The target is a phosphoesterase from Anaerobacillus.

Target sequence: MKVLIISDSHGLQEELFQVFQRHEQEVEIIIHCGDSELPKRSFSAYENLLIVKGNCDYDPEFKDEIQTTISGLNIFLVHGHMHNVKTSAVRLSYQAEELGANLVCFGHTHVAVTFQENGVLYVNPGSFRMPRKRFERSYAIVEYEGKTATVMYYDHLGNEISDLKSSFILV

Starting nanobody, numbered sequentially along the chain: QVQLQESGGGLVQAGGSLRLSCAASGNTSIIDVMGWYRQAPGKEREFVAGIYETSTHYADSVKGRFTISRDNAKNTVYLQMNSLKPEDTAVYYCAAKDDDIYKIYWGQGTQVTVSS

All structures and outcomes here are model predictions, and none has been tested experimentally.

The first trial pairs D32Y with Y52D, and the predicted consequence for complex formation is a large loss. The binder's Asp32, in CDR1, hydrogen-bonds to the backbone of target Lys133, while Tyr52, in CDR2, rests against that lysine. The variant has no reliable placement on the target, and either substitution could be responsible.

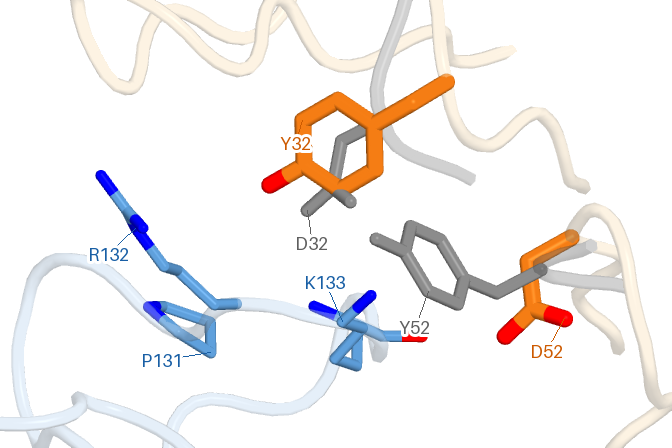
D32Y and Y52D near target Pro131, Arg132 and Lys133, with old side chains gray, new ones orange and target residues blue. Throughout, dashed lines are the polar contacts of just the one model drawn; the text follows the consensus of the predictions, so the two can differ.

Next to the starting design, the V33P and I104L variant is predicted to bind better. In CDR1, Pro33 keeps valine's contacts with target Lys133 and Phe135 but gives up Arg134. In CDR3, Leu104 meets Phe135 as isoleucine did. Elsewhere, binder Lys63 gains a salt bridge to target Asp163, while binder Asp99 loses one to Arg132. The benefit cannot be assigned to either substitution, and both enter the running best.

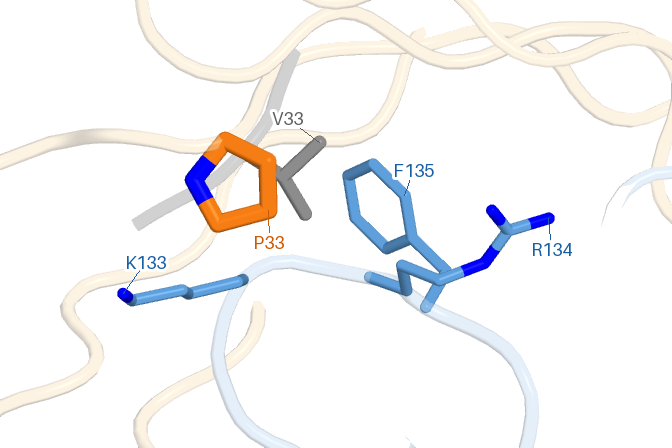
V33P beside target Lys133, Arg134 and Phe135.

P33L alone is expected to reduce affinity. Leucine reaches target Arg134 as well as Lys133 and Phe135, so the contacts do not explain the decline. Pro33 stays.

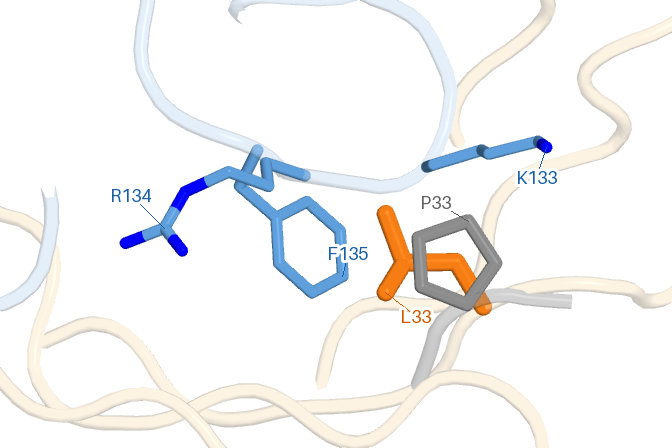
P33L beside target Lys133, Arg134 and Phe135.

Variant Y52A with Y102R shows a large loss in predicted affinity. Alanine removes the ring next to target Lys133. Arginine replaces a CDR3 tyrosine that hydrogen-bonds to target His110 and lies against it, Met130 and Arg132. No dependable complex emerges, possibly because a positive charge suits the neighborhood of Arg132 poorly.

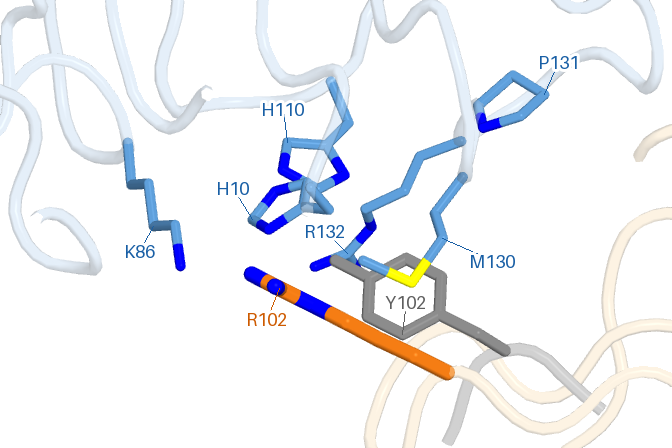
Y102R among target His10, Lys86, His110, Met130, Pro131 and Arg132.

Y58V makes essentially no difference to predicted complex formation. The backbone hydrogen bond from this CDR2 position to target Asp163 disappears, as does the salt bridge from binder Lys63. Binder His57 picks up contacts with target Glu136 and Asp163, which may compensate. The running best is unchanged.

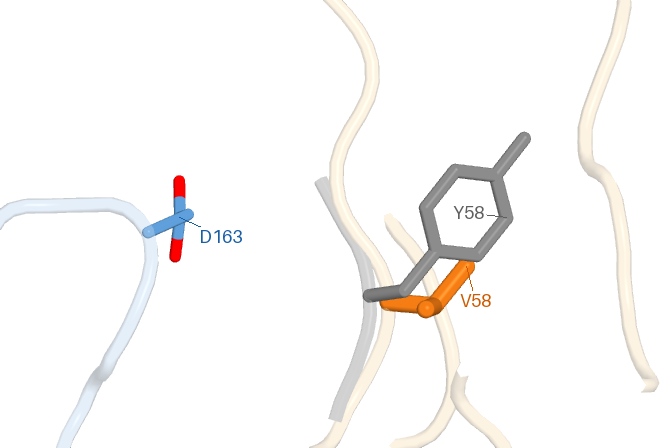
Y58V near target Asp163.

Next to the running best, the variant combining P33L, Y52A, H57W and Y58V is predicted to bind better. In CDR2, His57 touched and hydrogen-bonded to target Arg134. Trp57 spreads across both Arg134 and Phe135 and hydrogen-bonds to Glu136, a natural fit for a broad ring bearing an NH donor. Leu33 adds contact with Arg134, Ala52 leaves Lys133, and Val58 only grazes Asp163.

Since P33L alone was unfavorable and Y58V neutral, tryptophan is a plausible source of the gain, although it is never isolated. The tolerance of Ala52 here also casts suspicion on Y102R in the earlier pair. All four substitutions are carried forward.

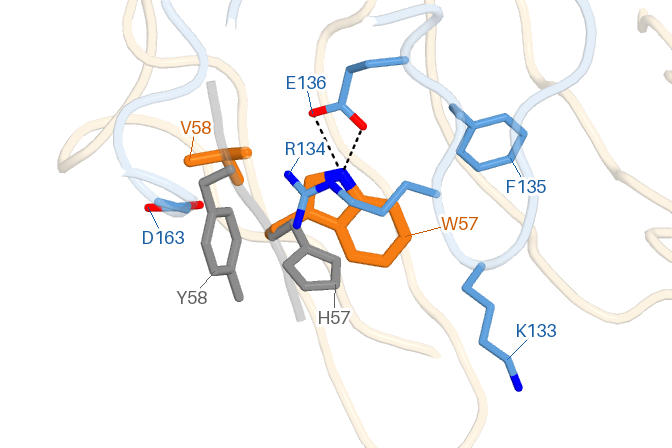
H57W and Y58V with target Lys133, Arg134, Phe135, Glu136 and Asp163.

L33N with G50L is expected to reduce affinity sharply. The binder's Leu33 covers target Lys133, Arg134 and Phe135, and Gly50 in CDR2 just brushes Phe135. The model cannot settle on a complex. Asparagine may be too polar for that surface, or leucine too large for glycine's space.

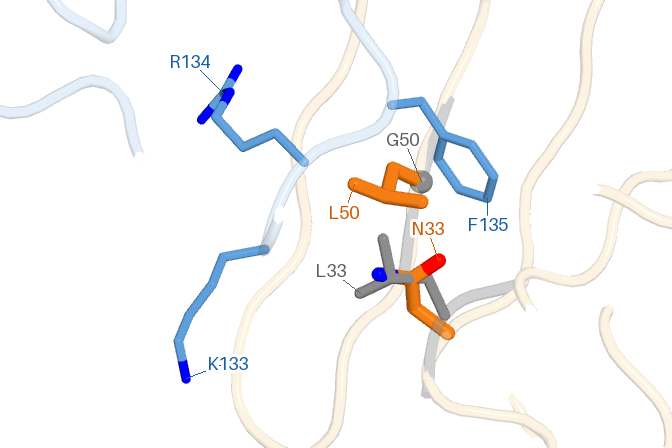
L33N and G50L overlaid on the earlier design's pose, beside target Lys133, Arg134 and Phe135.

Variant G35Y with D99A gives a large loss in computed affinity. Gly35, in CDR1, sits at the edge of target Phe135, where tyrosine could crowd the ring. Asp99 lies against target Arg132 and hydrogen-bonds to the Lys133 backbone, a bond that alanine's side chain cannot make. Either could explain why the binding mode becomes uncertain.

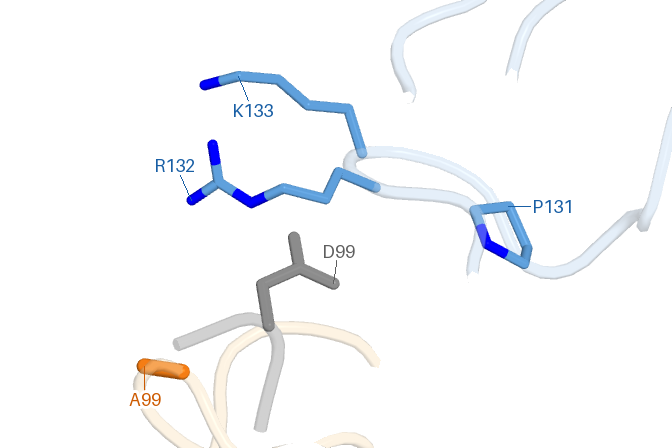
D99A overlaid on the earlier design's pose, near target Pro131, Arg132 and Lys133.

For L33W with A95F, the predicted consequence is a large loss. The binder's Leu33 and CDR3 Ala95 both already touch target Phe135. With both enlarged to aromatics, no convincing complex forms, suggesting too little room around that ring.

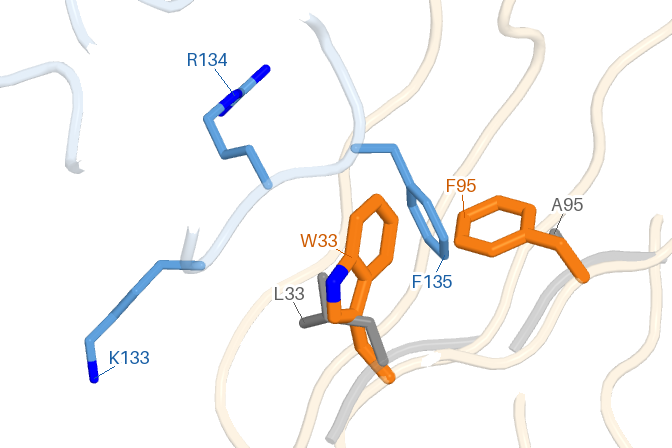
L33W and A95F overlaid on the earlier design's pose, beside target Lys133, Arg134 and Phe135.

Next to the running best, the G35R, A95T, D99E and D100Y variant is predicted to bind far worse. Arg35 and Thr95 bring bulk and polarity to positions bordering target Phe135. Glu99 keeps its charge but lengthens the side chain that bonds to the Lys133 backbone, and Tyr100 cannot reproduce Asp100's salt bridge to target Arg132. The placement is unreliable, and the four effects cannot be separated.

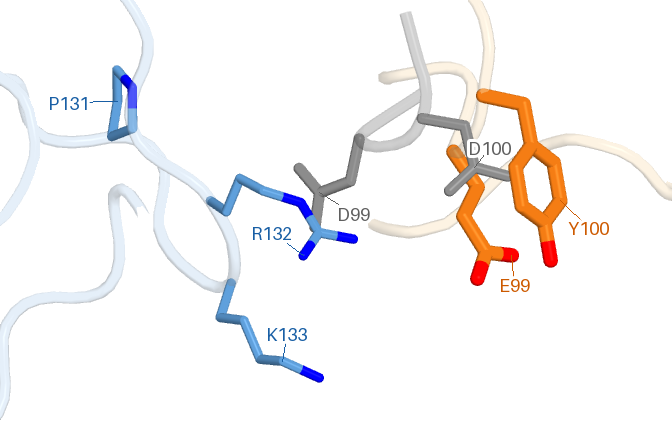
D99E and D100Y overlaid on the earlier design's pose, near target Pro131, Arg132 and Lys133.

Together, L33N, G50E, D99N and L104I are expected to weaken binding greatly, again leaving no well-defined complex. Asn33 and Glu50 put polar groups by target Phe135, and Asn99 removes a negative charge beside Arg132. Ile104 touched Phe135 in the starting design, so it seems the least likely cause.

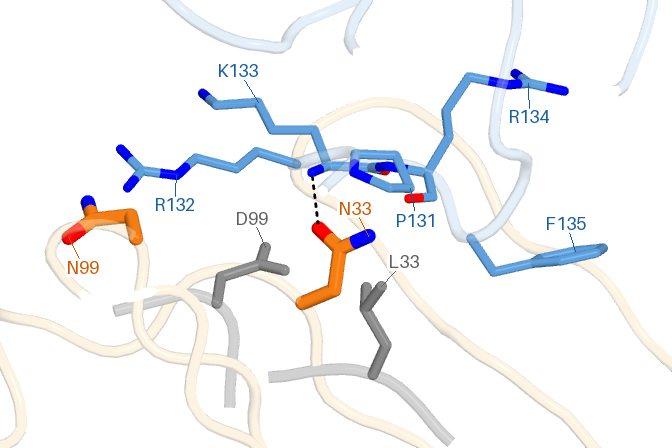
L33N and D99N with target Pro131, Arg132, Lys133, Arg134 and Phe135.

Variant S29D shows a loss in predicted affinity. Neither serine nor aspartate at this CDR1 position holds a lasting contact with the target, so the contacts offer no explanation. Ser29 stays.

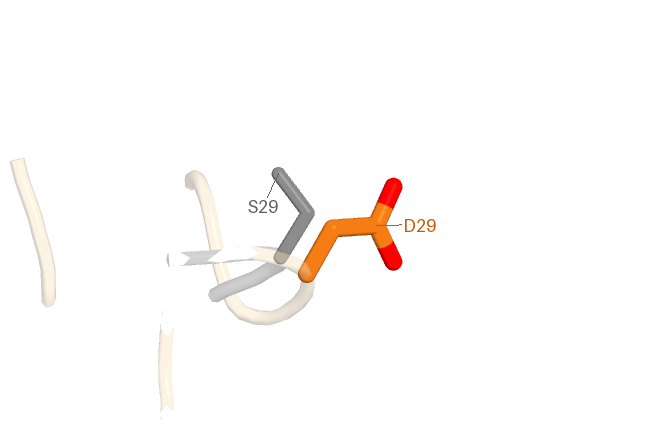
S29D, with no target residue close enough to be drawn.

For D98N, the predicted consequence for complex formation is a gain. This CDR3 position has no persistent target contact before or after. Removing a charge next to binder Asp99 and Asp100 might ease repulsion within the loop, but the contacts do not establish that. Asn98 joins the running best.

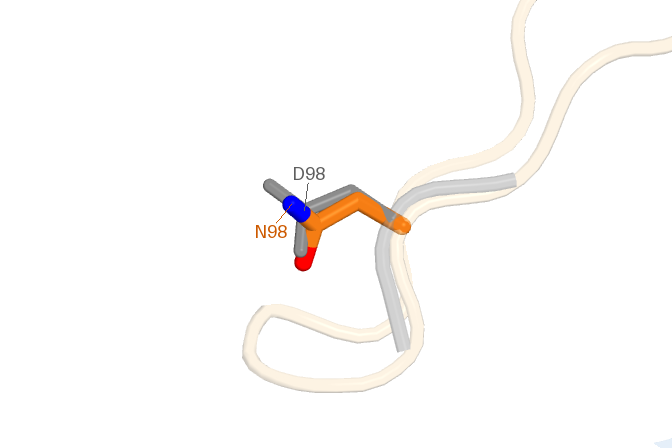
D98N, with no target residue close enough to be drawn.

Next to the running best, the L33W and A95V variant is predicted to bind far worse, with no trustworthy placement. Valine is a modest enlargement beside target Phe135, but tryptophan is much bulkier than the leucine spanning Lys133, Arg134 and Phe135. Crowding is plausible, though Trp33 is never tested apart from a larger residue at binder position 95.

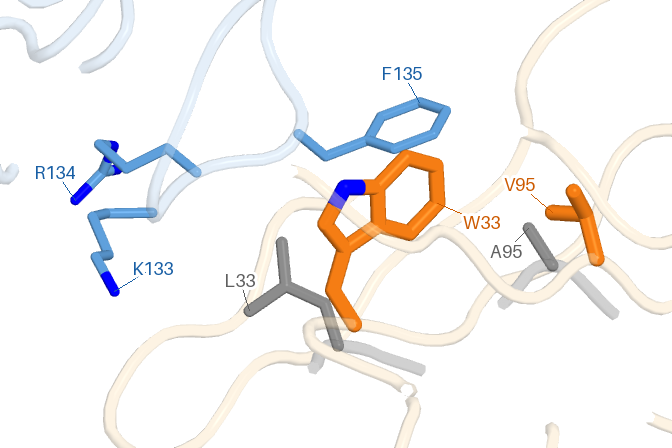
L33W and A95V beside target Lys133, Arg134 and Phe135.

D99M with D100I is expected to reduce affinity severely. These hydrophobic side chains can supply neither Asp99's hydrogen bond to the target Lys133 backbone nor Asp100's salt bridge to Arg132. The complex is no longer well defined, consistent with this basic stretch preferring acidic partners.

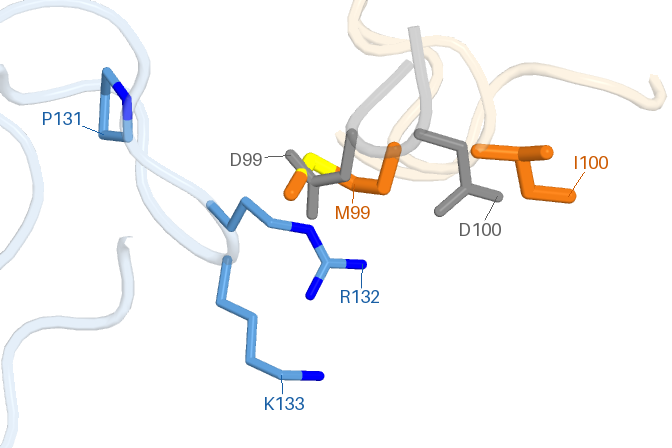
D99M and D100I overlaid on the earlier design's pose, near target Pro131, Arg132 and Lys133.

The best design overall is the one produced by D98N. It differs from the start by V33L, Y52A, H57W, Y58V, D98N and I104L, has a confidently modelled interface, and is predicted to bind far better.

Final sequence: QVQLQESGGGLVQAGGSLRLSCAASGNTSIIDLMGWYRQAPGKEREFVAGIAETSTWVADSVKGRFTISRDNAKNTVYLQMNSLKPEDTAVYYCAAKNDDIYKLYWGQGTQVTVSS

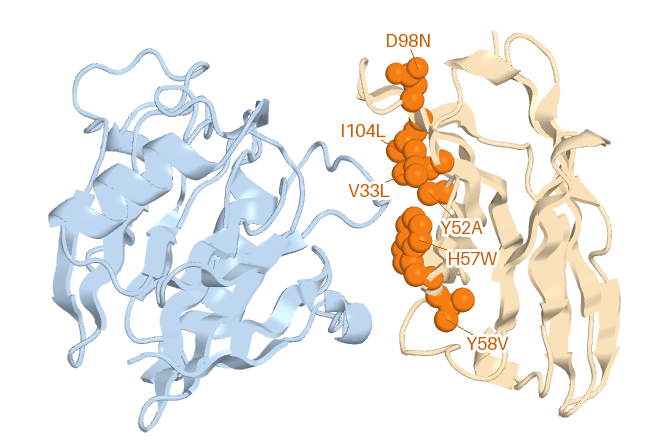
The whole final complex, with the target pale blue, the binder pale orange and side chains that differ from the start as orange spheres.

The predictions favor a binder built around the target loop from Met130 to Glu136. Target Phe135 is central, surrounded by binder Leu33, Tyr37, Phe47, Trp57, Ala95, Leu104 and the aliphatic part of Lys97. Position 33 suits a moderate nonpolar side chain, with leucine favored only alongside the CDR2 substitutions, while Trp57 offers both a broad surface and a bond to target Glu136. Binder positions 35, 50 and 95 appear best left small.

Target Arg132 and Lys133 favor the binder's aspartates at 99 and 100, with Tyr102 covering target His110, Met130 and Arg132. Binder Lys97 bonds to the backbone of target Pro131, and framework Asp60 and Lys63 add a polar patch at target Ser162 and Asp163.

The predictions argue against extra bulk or polarity around Phe135, replacing the Asp99 and Asp100 pair, arginine at binder position 102 and aspartate at 29. Only the last of these rests on a single substitution, so the others remain inferences from combined changes.